Shaping a nanobody against RlpA

A phenylalanine, with its flat, water-shy ring, sits in a loop on the surface of RlpA, an endolytic peptidoglycan transglycosylase from Ramlibacter cellulosilyticus. This protein is our target, and the binder is a nanobody of 117 residues. The structures and binding effects here are all predictions, not measurements, and may be mistaken.

The target sequence is: MFMAFAAAQPLPDASTEQAQQVPSELGRGKATWYGAKFHGRRTSSGERFDMHAFTAAHETLPFGTLVRVRNPANGREVVVRINDRAPRLRDRIIDLSRAAASALGFVKAGQAQVVLVER

The starting nanobody is: QVQLQESGGGLVQAGGSLRLSCKASGIISRINIMTWYRQAPGKERELVALITSSGYTQTVDSVKGRFTISRDNVQNTVYLEMNNLKPEDTAVYYCNALDVESDDEYWGQGTQVTVSS

Co-folded model of the target and the binder:
């Protein structure tokens, strides 16, 4: 009794990597927020601050940079545009608009630990 | 007190379309964020799309180009227009309202979307 086999040889080419698509992490640290006191005032970029827009102040990131901000404690995230400057203050790495902080769930707490990810 | 009611879910074939609605009753601040979340069985709730009272929107990459969020302030209703549906879009879809001034947050009870292959 003969068994015929098809010689199906898989290609040795495993060129497609299965690496996770992980955008570059820009940093971890504390986020704070600013709101009504600054609403309508000019930011460092010259743009007027709108507390209802998803924007942020950062020490060094270029104005116009889009940053994904994740709150690991509750799994929420938003994308903000950098339009302002804030000096580093202890472990604070970003100062968010009130709207962004609200969407991330930390307005009442005043601060949260966040992960910044390149958009 | 704000109450949210989702509607428009159902069973649809892959490639089909659905339009979810979220009607808000009660008084929410004029400055607010309305968000659609979804939760598939055995998975954590995830953001799908949000819209602010000023009309700014964000959608997650996995549904970008297929889902559109919009709002009708006269009817106090937020919509999620879902096109080219895929089985991985199967989930309970939840509407969320966030009052930016009070930081109060409201959730609907969810509407099931099932996409068959």
């Amino acid at each position: 009794m003969f068994m015929a086999f098809a010689a199906a040889q898989p290609l040795p080419d495993a060129s497609t990597e299965q690496a996770q698509q992980v955008p570059s992490e820009l940093g971890r640290g504390k986020a704070t927020w600013y709101g009504a006191k600054f609403h309508g005032r000019r930011t460092s970029s010259g743009e007027r601050f709108d507390m209802h827009a998803f924007t942020a102040a950062h020490e060094t990131l270029p104005f116009g940079t889009l940053v994904r901000v994740r709150n690991p404690a509750n799994g929420r995230e938003v994308v903000v545009r950098i339009n302002d400057r804030a000096p580093r203050l202890r472990d604070r790495i970003i100062d968010l608009s009130r709207a962004a902080a609200s969407a991330l769930g930390f307005v009442k707490a005043g601060q949260a630990q966040v992960v910044l990810v390149e958009r | 007190q704000v109450q949210l009611q989702e509607s428009g879910g159902g069973l649809v074939q892959a490639g089909g379309s659905l339009r979810l609605s979220c009607k808000a009753s009660g008084i929410i601040s004029r400055i607010n964020i309305m968000t659609w979340y979804r939760q598939a069985p055995g998975k954590e709730r995830e953001l799908v799309a949000l819209i602010t009272s000023s009309g700014y929107t964000q959608t997650v990459d996995s549904v970008k180009g297929r889902f559109t969020i919009s709002r009708d302030n006269v009817q106090n209703t937020v919509y999620l227009e879902m096109n080219n549906l895929k089985p991985e879009d199967t989930a309970v879809y939840y509407c969320n309202a966030l009052d930016v001034e009070s930081d109060d947050e409201y959730w609907g009870q969810g509407t099931q979307v099932t996409v068959s292959s």

Residues are numbered sequentially along each chain, not by an antibody scheme. At each step a script makes one replacement in the working design, the best version so far. The starting nanobody has no reliable pose on the target, so its contacts are unknown.

The first step changes the binder's Leu50 to Phe in CDR2, the second of its three binding loops. The leucine has no known partner. In this variant, the predicted bond with the target is weaker than in the working design. The pose remains uncertain, so nothing shows why the ring does worse, and leucine stays.

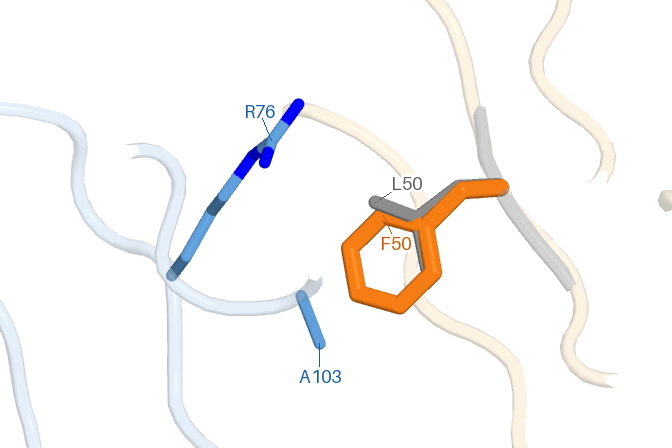
Leu50 to Phe near target Arg76 and Ala103, with the old binder laid onto the new pose, the old side chain gray, the new one orange and target residues blue. In every panel, a dashed line is a polar contact in that particular model; a bond that most other predictions lack is treated as absent in the text.

Next is Ile31 to Thr in CDR1, again with no contacts to go on. The variant is expected to leave the binder about as able to bind the target as before. The smaller, more polar threonine rests against the target's His52, but this brings no clear gain, and Ile31 is retained.

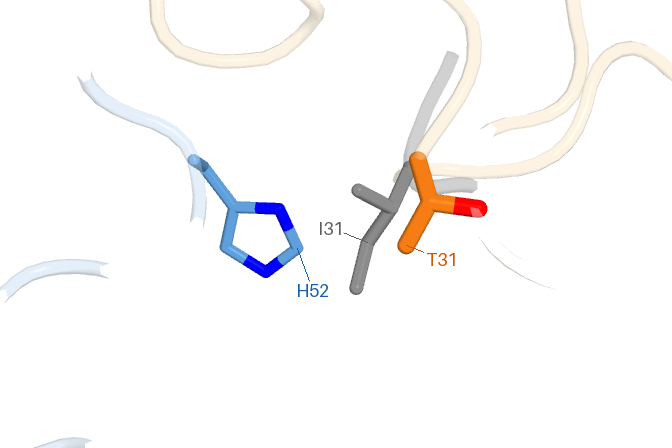
Ile31 to Thr, shown with target His52.

In CDR3, Glu105 to Tyr trades an acid with no assigned partner for an aromatic ring. The replacement renders the binder less potent at binding in the prediction. No dependable pose emerges. The negative charge may be useful, though this step cannot show how, and the glutamate remains.

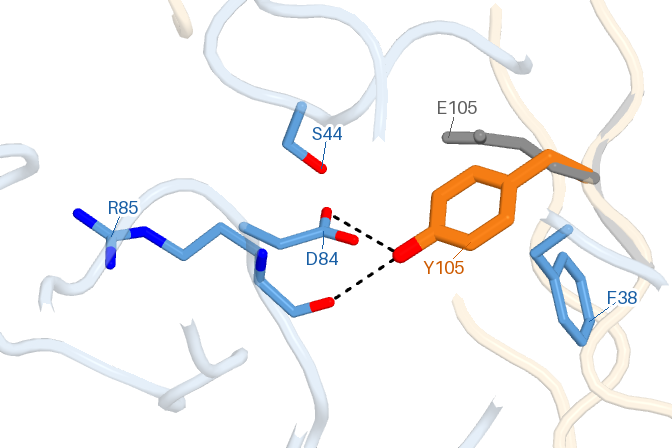
Glu105 to Tyr near target Phe38, Ser44, Asp84 and Arg85, with the old binder laid onto the new pose.

Leu98 to Tyr puts a longer, stiffer side chain in CDR3, where the leucine's contacts are unresolved. Here, predicted binding goes down. The variant cannot be placed with confidence either, so a poor fit for the ring is only a guess. The replacement is dropped.

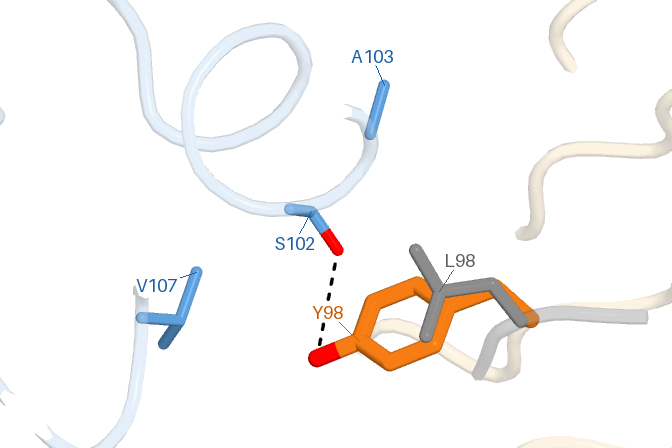
Leu98 to Tyr, shown with target Ser102, Ala103 and Val107.

Asp103 to Tyr removes a CDR3 charge whose surroundings are unknown. If it is introduced, the computed verdict for binding is impairment. There are no trustworthy contacts to explain this, and the aspartate stays.

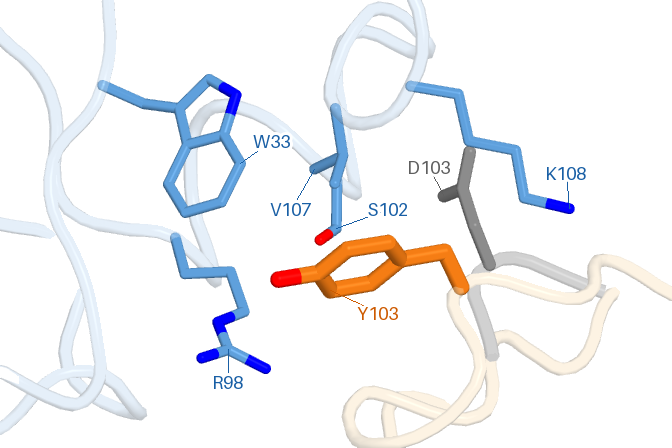
Asp103 to Tyr, shown with target Trp33, Arg98, Ser102, Val107 and Lys108.

Back in CDR1, Ile33 to Leu moves a branch in the side chain without changing its size. The isoleucine has no established contact so far. The variant's modelled hold on the target is weaker than the working design's. Its pose is unsettled, but since both residues are hydrophobic, shape is the likelier cause. Ile33 is kept.

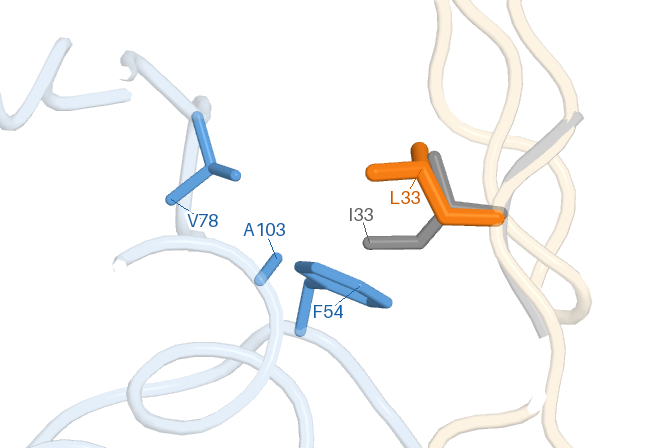
Ile33 to Leu near target Phe54, Val78 and Ala103, with the old binder laid onto the new pose.

Gln58 to Ala trims a CDR2 residue, its partners as yet unidentified, down to a methyl group. This is thought to leave the binder less able to bind. Alanine has no side-chain hydrogen bonds to offer, which could matter, although no firm pose confirms it. The glutamine stays.

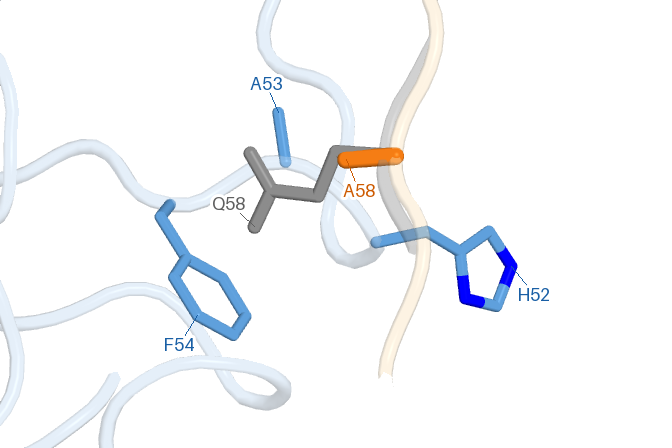
Gln58 to Ala near target His52, Ala53 and Phe54, with the old binder laid onto the new pose.

Asp103 to Arg reverses the charge on the binder's still unplaced aspartate. It renders the binder less potent, by prediction, and the pose remains doubtful. Arginine and tyrosine are both larger than aspartate and both lack its negative charge, so either property could be responsible. The working design is unchanged.

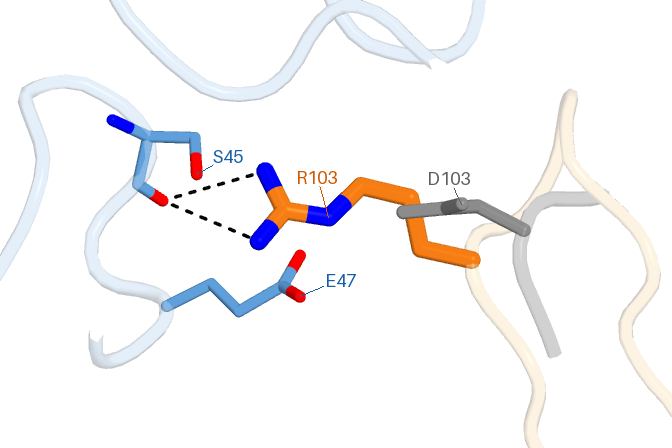
Asp103 to Arg near target Ser45 and Glu47, with the old binder laid onto the new pose.

Ile33 to Tyr offers a ring in place of the isoleucine, whose neighbors are still undetermined. Expected binding goes down. With no credible pose there are no contacts to consult, and isoleucine remains, having now done better than both an isomer and an aromatic residue.

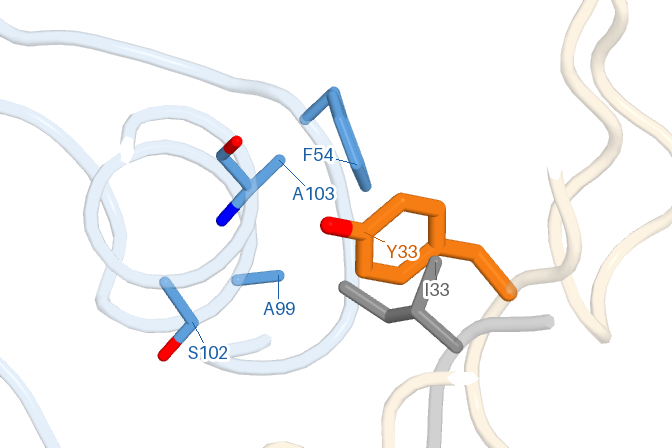
Ile33 to Tyr, shown with target Phe54, Ala99, Ser102 and Ala103.

Tyr56 to Gly removes a whole side chain from CDR2, one with no known target contact. The predicted verdict is improvement, and this variant becomes the working design. The nanobody now has a pose that can be read, yet Gly56 makes no lasting contact with the target. The benefit is probably indirect: the tyrosine may have been in the way, or glycine may let the loop bend more comfortably.

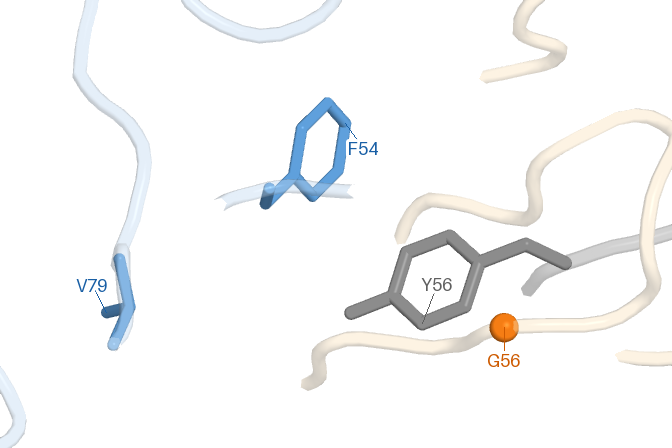
Tyr56 to Gly, shown with target Phe54 and Val79.

With Gly56 in place, the next step is Leu98 to Ile. The leucine lies against Ser102, in a helix of the target. In this variant, the computed bond with the target is stronger, and Ile98 is carried forward. It touches the same serine, so the contacts alone do not explain the gain. Isoleucine branches closer to the backbone, and its compact shape may suit this spot better than leucine or the tyrosine tried earlier.

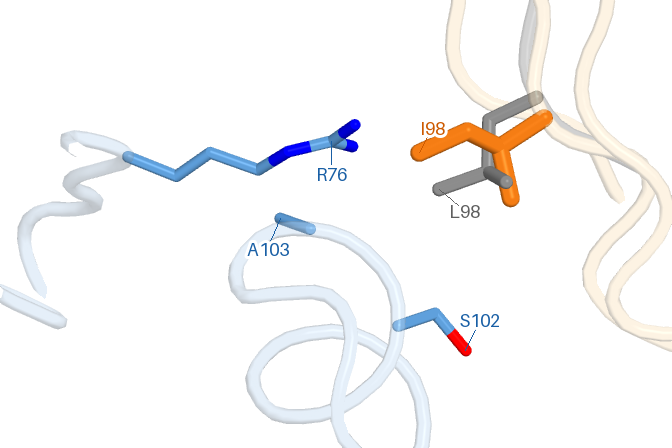
Leu98 to Ile, shown with target Arg76, Ser102 and Ala103.

Ile33 to Glu changes a residue that can now be seen nestling against the target's Phe54, the loop phenylalanine, and Ala103 in the helix. The variant is predicted to leave the binder far less able to bind, and it loses its defined pose. Both partners are nonpolar, so a glutamate would presumably give up water with nothing to balance its charge. Isoleucine stays.

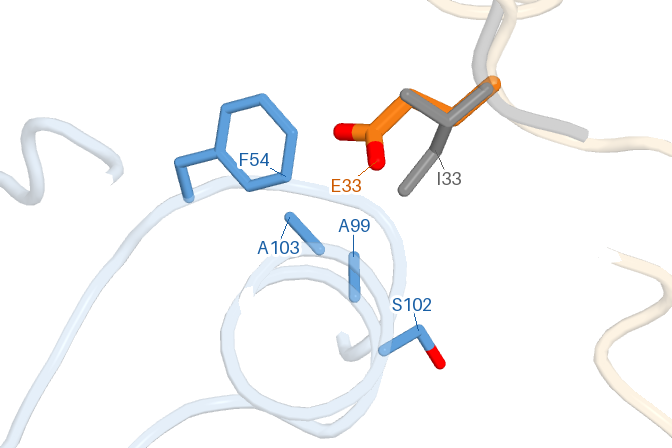
Ile33 to Glu near target Phe54, Ala99, Ser102 and Ala103, with the variant laid onto the earlier design's pose.

Gln58 to Met swaps an amide for a nonpolar chain of similar length. The glutamine touches the target's Phe54 and Val79, and hydrogen bonds to the backbone of Val79 in a strand. The replacement renders the binder much less potent in the prediction, with no reliable pose left, and is discarded. Methionine cannot reproduce that hydrogen bond, and neither could alanine, which suggests that the amide is what counts.

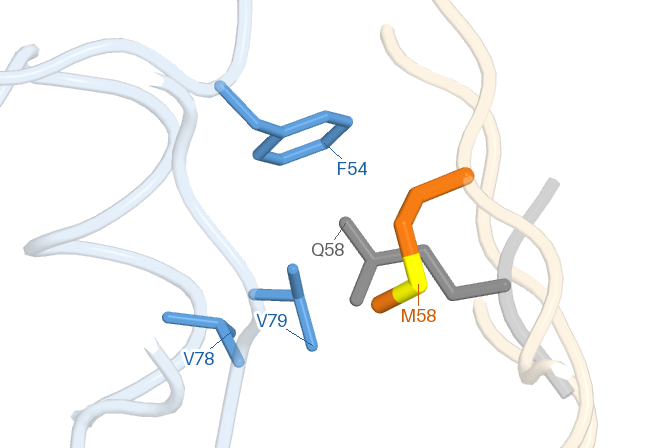
Gln58 to Met, shown with target Phe54, Val78 and Val79.

Ile33 to Trp puts the largest side chain where isoleucine meets the target's Phe54 and Ala103. Modelled binding goes down sharply, and the pose dissolves, so Ile33 stands. Tryptophan is largely nonpolar, so that quality is apparently not enough. Together with leucine, tyrosine and glutamate, it points to a snug space that selects for shape.

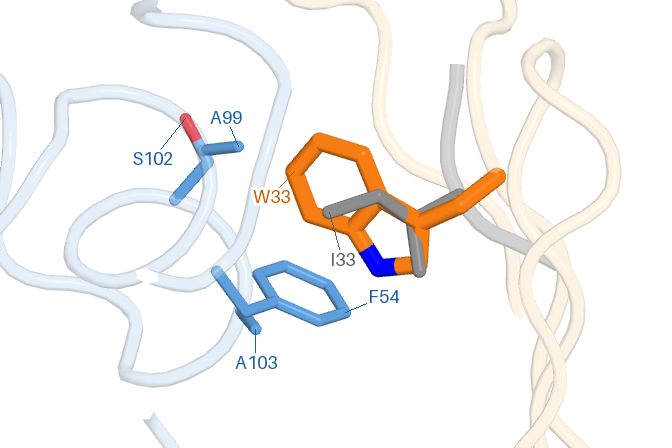
Ile33 to Trp near target Phe54, Ala99, Ser102 and Ala103, with the variant laid onto the earlier design's pose.

Glu101 to Asp shortens a CDR3 acid by one carbon. The glutamate's link to the target is a backbone hydrogen bond with Arg98. The computed verdict is a large improvement, and Asp101 joins the working design. It keeps that bond and now also leans on the target's His52 and hydrogen bonds to it, while the binder's Gln58 slips off Phe54. The charge is unchanged, so the likely reason is geometry: the shorter, less floppy chain holds its carboxylate where the histidine can reach it.

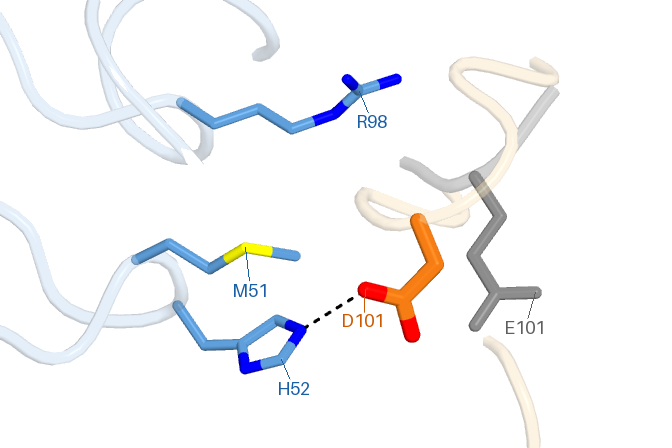
Glu101 to Asp, shown with target Met51, His52 and Arg98.

Leu50 to Ile alters a CDR2 residue that sits against the target's Phe54. In this variant, the predicted bond with the target is far weaker, and leucine is kept. Ile50 still touches Phe54 and adds Val78, while the binder's Ile31 gains His52 and its Ile33 gains Ala99 and Ala103. But in CDR3, Val100 loses the target's His52 and Ala99, and Asp101 loses its hydrogen bond to His52. The new shape seems to shift the nanobody, trading valuable contacts for lesser ones. Phenylalanine also did worse here, so leucine's particular outline probably matters.

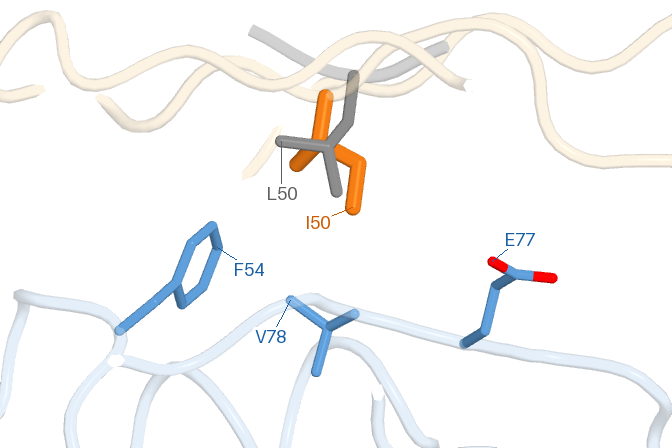
Leu50 to Ile, shown with target Phe54, Glu77 and Val78.

The best design overall carries Tyr56 to Gly, Leu98 to Ile and Glu101 to Asp. Its predicted binding is far better than the starting nanobody's, and its interface is modelled with confidence.

Its sequence is: QVQLQESGGGLVQAGGSLRLSCKASGIISRINIMTWYRQAPGKERELVALITSSGGTQTVDSVKGRFTISRDNVQNTVYLEMNNLKPEDTAVYYCNAIDVDSDDEYWGQGTQVTVSS

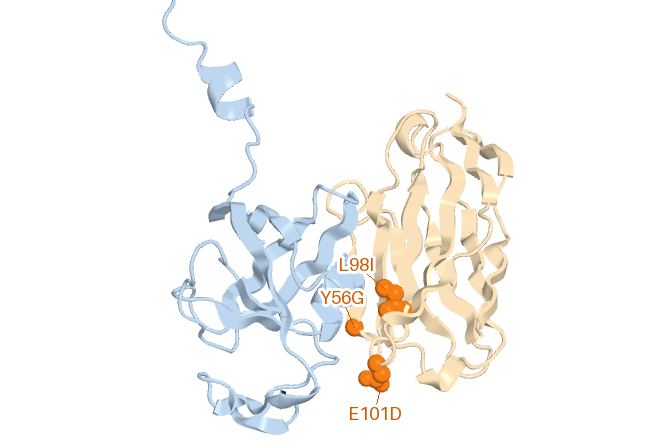
The whole final complex, with the target pale blue, the binder pale orange and the side chains that differ from the start as orange spheres.

For this target, the predictions favor a close-fitting, mostly nonpolar cradle around its Phe54, built from the binder's Ile33, Leu50 and Thr52. They favor glutamine at binder position 58, to hydrogen bond with the target's Val79 backbone, and glycine over tyrosine at 56. In CDR3 they favor a compact isoleucine at 98 against the target's Ser102 and a short acid at 101 for its His52. Between them, the binder's Val100, never varied, touches the target's His52, Arg98 and Ala99.

Acids also appear to suit the rim. The binder's Glu105 forms a salt bridge with the target's Arg76, and its Asp103, resting on Val107, does better than tyrosine or arginine. In the framework, Asp61 pairs with the target's Arg68, Leu47 touches its Glu77, and Lys64 sits close to the like-charged Arg119, though none of these is tested. The predictions argue against charge at binder position 33, losing the amide at 58, and aromatic rings at 33, 50, 98, 103 or 105. They also caution against treating leucine and isoleucine as interchangeable, since positions 33 and 98 prefer isoleucine while 50 prefers leucine.